Engineer: Which surface does this 68-residue minibinder cover on its target, a Knr4/Smi1-like domain-containing protein from Alkalihalobacillus?

Target: MKSWTKQQLKEVWKERSVYKPGEVLTNELLFAVETSLNLSLPTLYKQLMKIQNGGELSVPIYPSEELPYVIHYLQEIELEKGVGLSKVFIEEFHLPNELILITGDLFSWLAFDYRLNLDEPRVVFFYEEDGVWQEIEVAETFEQFIGLFIQYEES

Starting binder: RRARLELIVAEMEQIVKVQEEKLKELFELILSAGGKSKELYKNAYLYEKKRYKRNIKRYREYIRRLAR

Computed backbone of the complex, before any changes:
């Protein structure tokens, strides 16, 4: 587990944004959502979301160089909104099981993928093409994800 | 169930609403930018608009399902 400062994590979030974050992420809410999903969220992700429960990223993420997908925000961790609806959208859109959907636009989703490791998920981007879900591994862990994609703010 | 469909529709509404605001932001950036920055914002706007059009269509289909 890497030690990230509160200030480093705070810089992940865009300072001025049209996206409103969810409710403050208490330990009680976090426990309820993890229980509902029956999966444990990555530690660094939980730390990030406790600073601000979702919102716009300071640097947008481009999961593919060749496709027109961009990720601007992470969805809130709540029971009946955002991340808490992962099982509902997995069933509705026939995504693979053992995912937690952390942001999306109905035809594309960034997800924690537990199919290979229930203790430490990789970060995968799913997108629909001709009625079939395609997948791109974005990072092997959430720590790698933050280090490669979110910290590229121009100085 | 209807309760499940209500949760789906509410989340879809949030998604399309955020996309609408992002499109407004990108449009303003296009108007104020020059050079290569203007071209980057135009490309971002085009992609976000395509995604929005797909999402709003699906959102409206689900609203109709909820109304029945």

Analyst: Its two helices cover a hydrophobic patch around the target's Leu85, Val88, Phe89, Phe93 and Leu106, plus neighboring loops and acidic side chains. All structures and binding changes here are computed, not measured.

Engineer: Is L7A+R54T in the binder expected to increase affinity?

Analyst: No, a large decrease is expected. Ala7 keeps the target's Leu85 but no longer reaches Glu80, while Thr54 keeps Phe107 but loses arginine's salt bridge to Glu128. Either shortening could be responsible.

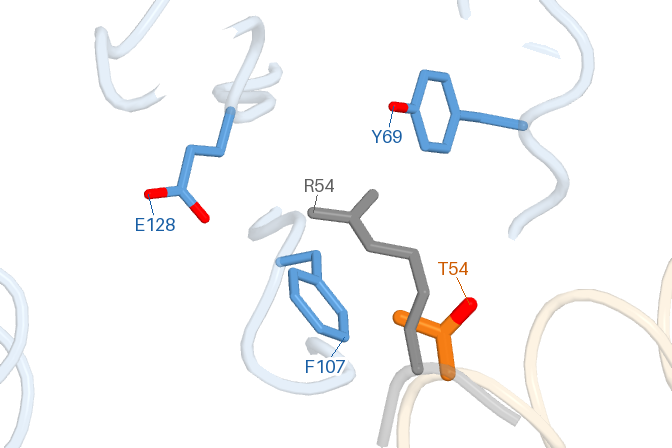
R54T near target Tyr69, Phe107 and Glu128, with the old side chain gray, the new one orange and target residues blue. The close-ups each come from a single predicted structure, whose polar contacts are dashed; the text goes by what most predictions agree on, which may be fewer bonds.

Engineer: Does E11D+K22Q+Y62R make the association less stable?

Analyst: Yes, it is predicted to be far less stable. The binder's Glu11 hydrogen-bonded to target Gln75 and the Gly82 backbone, Lys22 paired with Glu56, and Tyr62 hydrogen-bonded to Glu92. Aspartate may be too short, but the variant has no reliable placement from which to judge.

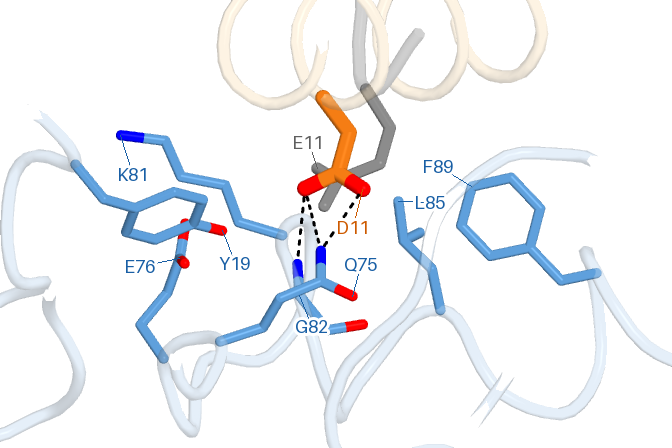
E11D near target Gln75, Gly82, Leu85 and Phe89.

Engineer: Is R4Y+I15Q worth synthesizing for tighter binding?

Analyst: No, it is predicted to bind worse. Tyr4 gives up salt bridges to the target's Glu91 and Glu92. Gln15 trades packing against Asp105 and Leu106 for hydrogen bonds to Tyr73 and the Gly104 backbone, apparently too little compensation.

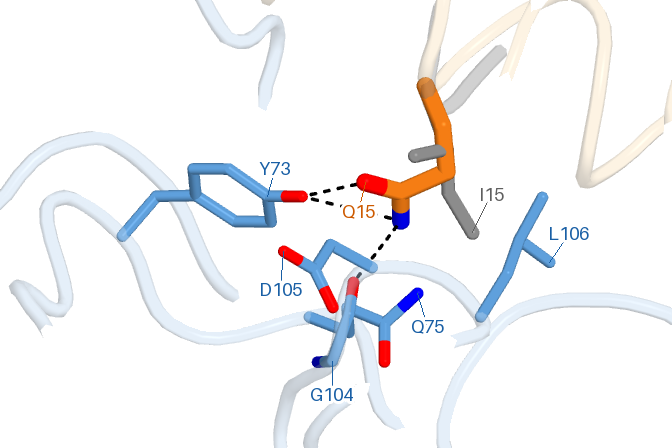
I15Q near target Tyr73, Gly104, Asp105 and Leu106.

Engineer: Does L7H+I8A+R65N improve on the current lead?

Analyst: No, predicted binding declines sharply. His7 hydrogen-bonds to the target's Glu80 but leaves Leu85. Ala8 keeps only Phe89, losing Val88 and Glu92, and Asn65 loses the salt bridge to Glu92. Thinner coverage of the hydrophobic patch plausibly contributes.

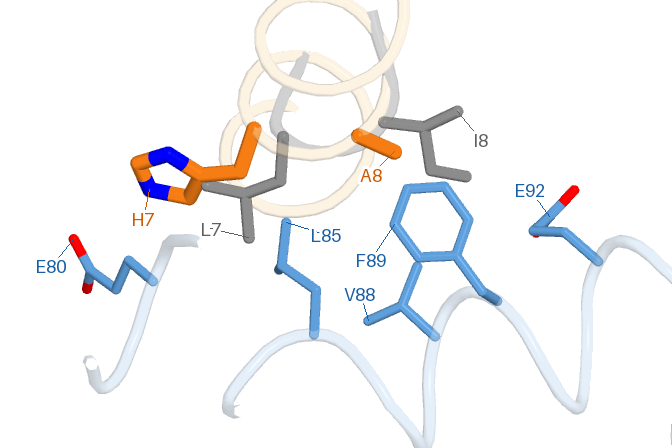
I8A and L7H near target Glu80, Leu85, Val88 and Phe89.

Engineer: Should Q14D+V18G+E48H raise affinity?

Analyst: Yes, an increase is expected, and this becomes the current lead. His48 rests against the target's His72, which glutamate only grazed. Yet Asp14 loses hydrogen bonds to Tyr19 and Glu76 and sits near the latter's like charge, while Gly18 sheds packing on Tyr19 and Tyr73. The contacts do not readily explain the gain.

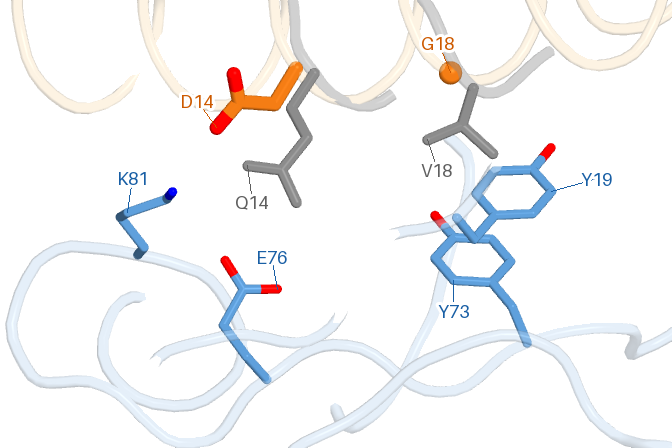
Q14D and V18G near target Tyr19, Tyr73 and Glu76.

Engineer: Does Q19T+H48L+Y62I destabilize the complex?

Analyst: Yes, severely in the prediction. Thr19 loses an already marginal contact, Leu48 lets go of the target's His72, and Ile62 only brushes Glu92, where tyrosine packed and hydrogen-bonded. Either lost ring could matter.

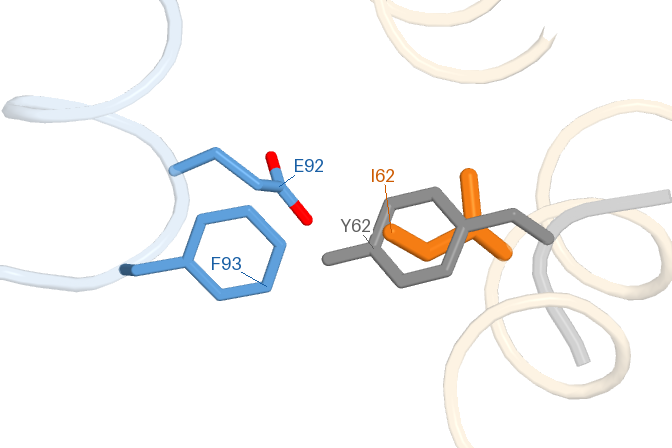
Y62I near target Glu92 and Phe93.

Engineer: Is L7A+I8V worth making?

Analyst: No, it is expected to bind worse. Ala7 loses the target's Glu80 and scarcely reaches Leu85, and Val8 loses Val88. Both remain hydrophobic, which suggests that this patch also needs side chains with reach.

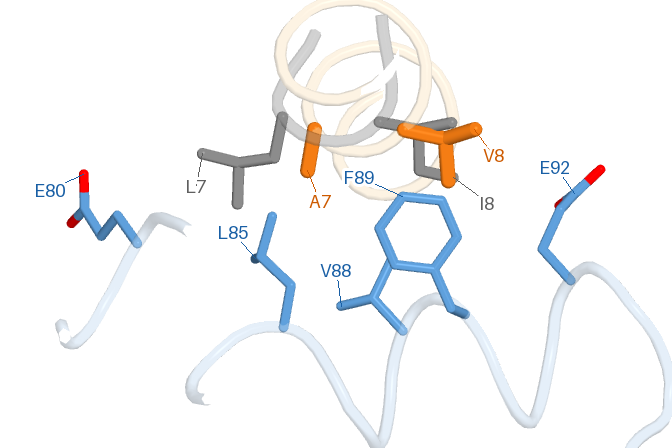
I8V and L7A near target Glu80, Leu85, Val88 and Phe89.

Engineer: How does K22Q+R58A+Y62F compare with the current lead?

Analyst: Predicted binding is on a par, so the lead stays. The binder shifts, and Gln22 exchanges the salt bridge with target Glu56 for contacts with His72 and the Val70 backbone. Ala58 keeps only Phe107. Phe62 packs against Glu92 and Phe93, suggesting that the ring can serve without its hydroxyl.

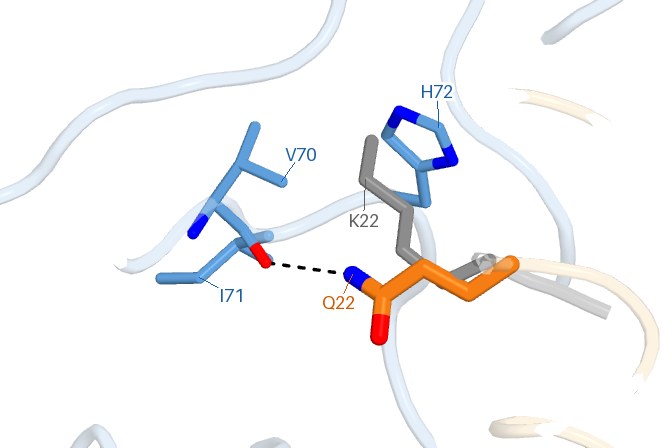
K22Q near target Val70, Ile71 and His72, with the old binder laid onto the new pose.

Engineer: Is higher affinity expected from R4K+I15Y?

Analyst: No, a large drop is expected. Lys4 keeps the salt bridge to the target's Glu91 but loses Glu92. Tyr15 retains Leu106 and adds Trp109 and a hydrogen bond to Gln75, so extra contacts are no guarantee. Its bulk may fit poorly.

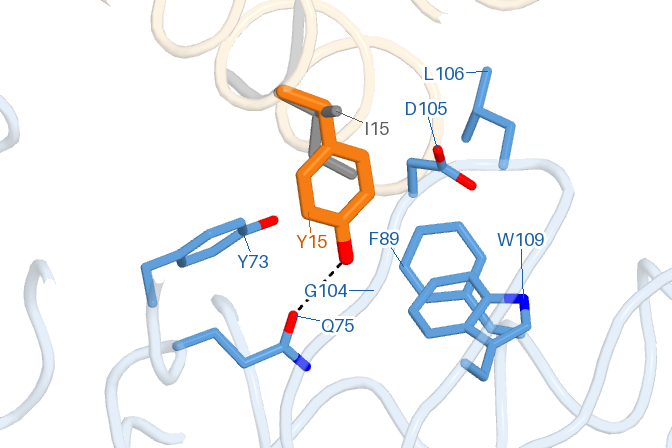
I15Y near target Gln75, Leu106 and Trp109.

Engineer: Does I8L+E25L weaken the association?

Analyst: No, it is predicted to become more stable, making this the current lead. Leu8 touches the same target residues as isoleucine: Val88, Phe89 and Glu92. Leu25 packs against Pro60 and removes a negative charge near Glu56, plausibly easing repulsion. The binder also shifts, its Asp14 pairing with target Lys20 and its Ile15 reaching Phe89. Neither substitution can be credited alone.

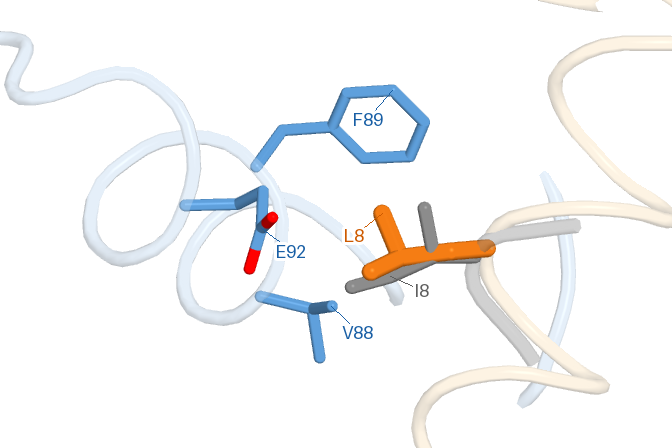
I8L near target Val88, Phe89 and Glu92.

Engineer: Does N43R+R58K+I63L merit synthesis?

Analyst: Probably not; predicted binding looks unchanged. Lys58 lies against the target's Phe93, Leu106 and Phe107 as arginine did, presumably using its hydrocarbon stem. Position 43 still only skims Pro68, and position 63 makes no lasting contact.

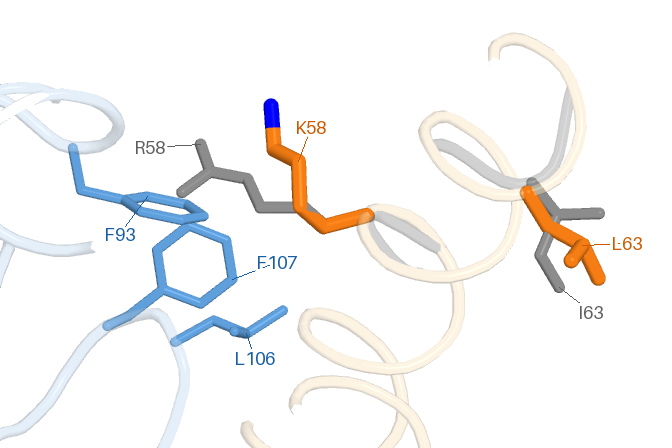
R58K and I63L with target Phe93, Leu106 and Phe107.

Engineer: Is R4K+R54I an improvement on the current lead?

Analyst: No, predicted binding declines. Lys4 loses the target's Glu92 and a hydrogen bond to the Val88 backbone, while Ile54 keeps Phe107 but cannot pair with Glu128. Arginine's long reach and broad charged tip may suit both acidic sites.

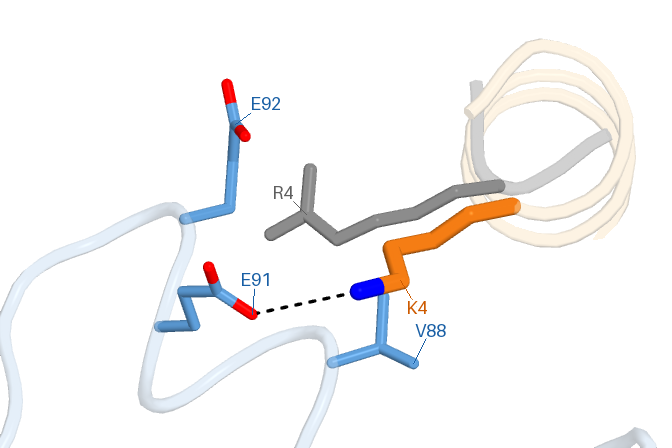
R4K near target Val88, Glu91 and Glu92.

Engineer: Would A3R+E21I+L29F increase affinity?

Analyst: No change is expected. Arg3 gains a salt bridge to the target's Glu80, Ile21 keeps Tyr19 while removing a like charge near Glu56, and Phe29 packs against Pro60, which leucine hardly reached. These favorable-looking contacts leave the flat result unexplained.

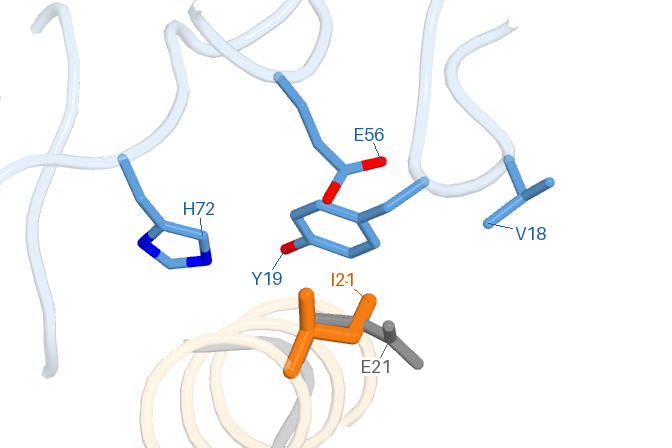
E21I near target Val18, Tyr19, Glu56 and His72.

Engineer: Is the complex less stable with G18S+R51K+R58M?

Analyst: No, modelled stability is about the same. Ser18 adds a hydrogen bond to the target's Tyr73. Lys51 keeps Tyr69 and Ser108 but loses the Asp105 salt bridge and a hydrogen bond to the Phe107 backbone, and Met58 loses Phe93. Gains and losses may cancel.

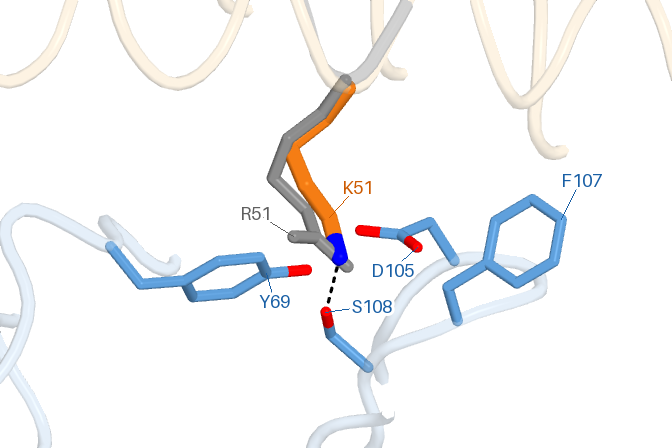
R51K near target Tyr69, Asp105, Phe107 and Ser108.

Engineer: Is N43R+R58K worth making?

Analyst: Probably not; expected binding is unchanged. Lys58 preserves arginine's packing and Arg43 remains at the fringe of target Pro68. The outcome matches the round that included I63L, so that substitution appears neutral.

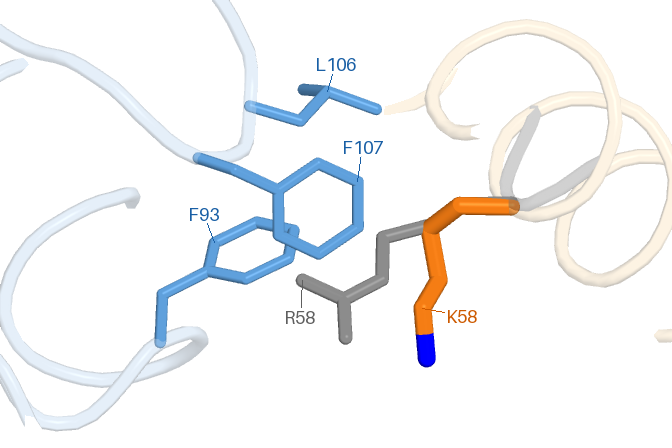
R58K near target Phe93, Leu106 and Phe107.

Engineer: Does A3R+L40F bind better than the current lead?

Analyst: No, the two are predicted to be level. Arg3 again pairs with the target's Glu80, and Phe40 replaces leucine against the target's Tyr62. An exposed salt bridge may add little because water already satisfies both charges.

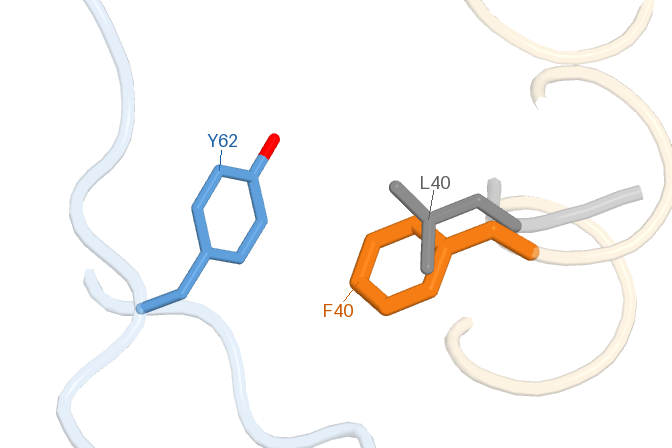
L40F near target Tyr62.

Engineer: Should affinity rise with K22L+R58K+I63L?

Analyst: No, it is expected to hold steady. Leu22 replaces a hydrogen bond to the target's Val70 backbone with packing on that residue and keeps His72, perhaps an even trade. Lys58 retains its three partners, and Leu63 has none.

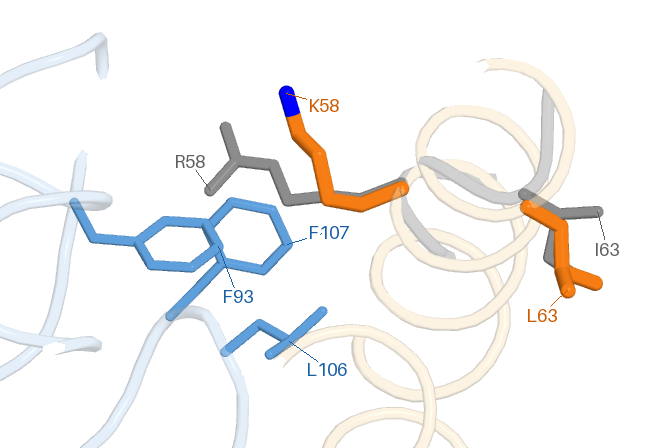
R58K and I63L with target Phe93, Leu106 and Phe107.

Engineer: Does K22L+N43R+R58K loosen the association?

Analyst: No, predicted stability is similar. Leu22 keeps only the target's His72, while Arg43 and Lys58 behave as before. Since that pair was also neutral without K22L, lysine's charge at position 22 appears dispensable.

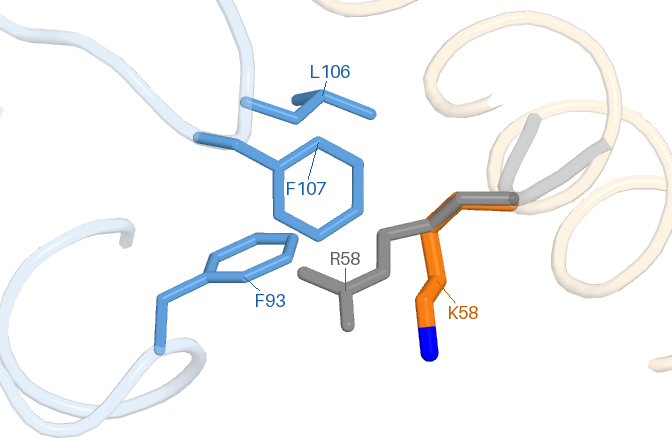
R58K beside target Phe93, Leu106 and Phe107.

Engineer: Is K22Y+N43K+N55L a candidate for synthesis?

Analyst: No, it is predicted to bind much worse. Tyr22 packs against the target's Val70 and His72, and Lys43 stays marginal. Leu55 touches only Leu106, losing asparagine's hydrogen bond to that backbone and its contacts with Asp105 and Phe107. The binder's Ile15 also loses Phe89 and Trp109. Losing a polar anchor is a plausible cause, though tyrosine's bulk could contribute.

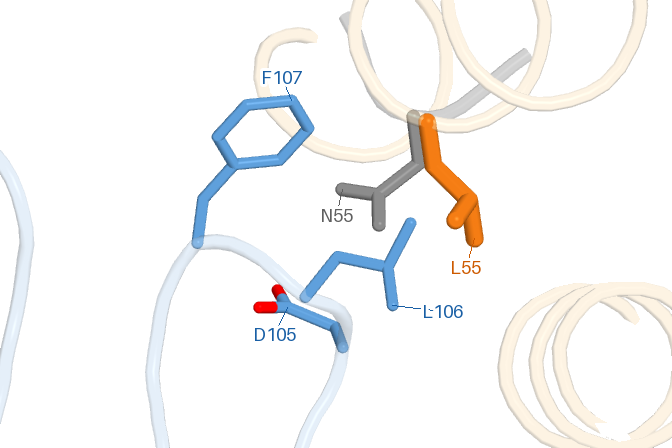
N55L near target Asp105, Leu106 and Phe107.

Engineer: Which design is best overall?

Analyst: The one carrying I8L+Q14D+V18G+E25L+E48H, with a confidently modelled interface and far better predicted binding than the start.

Final binder: RRARLELLVAEMEDIVKGQEEKLKLLFELILSAGGKSKELYKNAYLYHKKRYKRNIKRYREYIRRLAR

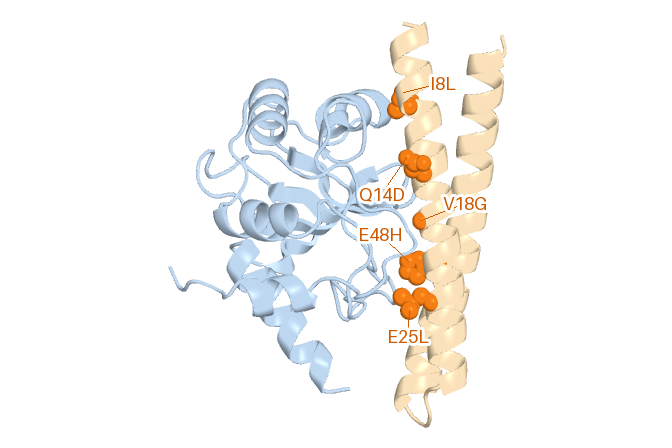
The final complex, with the target pale blue, the binder pale orange and side chains that differ from the start as orange spheres.

Engineer: What does this target want from a binder?

Analyst: The predictions favor substantial aliphatic side chains at binder positions 7, 8, 12 and 15, covering the target's Leu85, Val88, Phe89 and Phe93. Around them, they favor arginines at 4 and 54 facing target Glu91, Glu92 and Glu128, glutamate at 11 and asparagine at 55 bonding to the target backbone, and an aromatic ring at 62. The favored combination also has Asp14, Gly18, Leu25 and His48 along the target's loops, while binder positions 22, 43, 58 and 63 look tolerant.

They argue against shrinking positions 7 and 8, putting glutamine or tyrosine at 15, or removing the polar anchors, and they show no benefit from an extra salt bridge at 3. Because substitutions came in groups, most of these individual preferences remain inferences.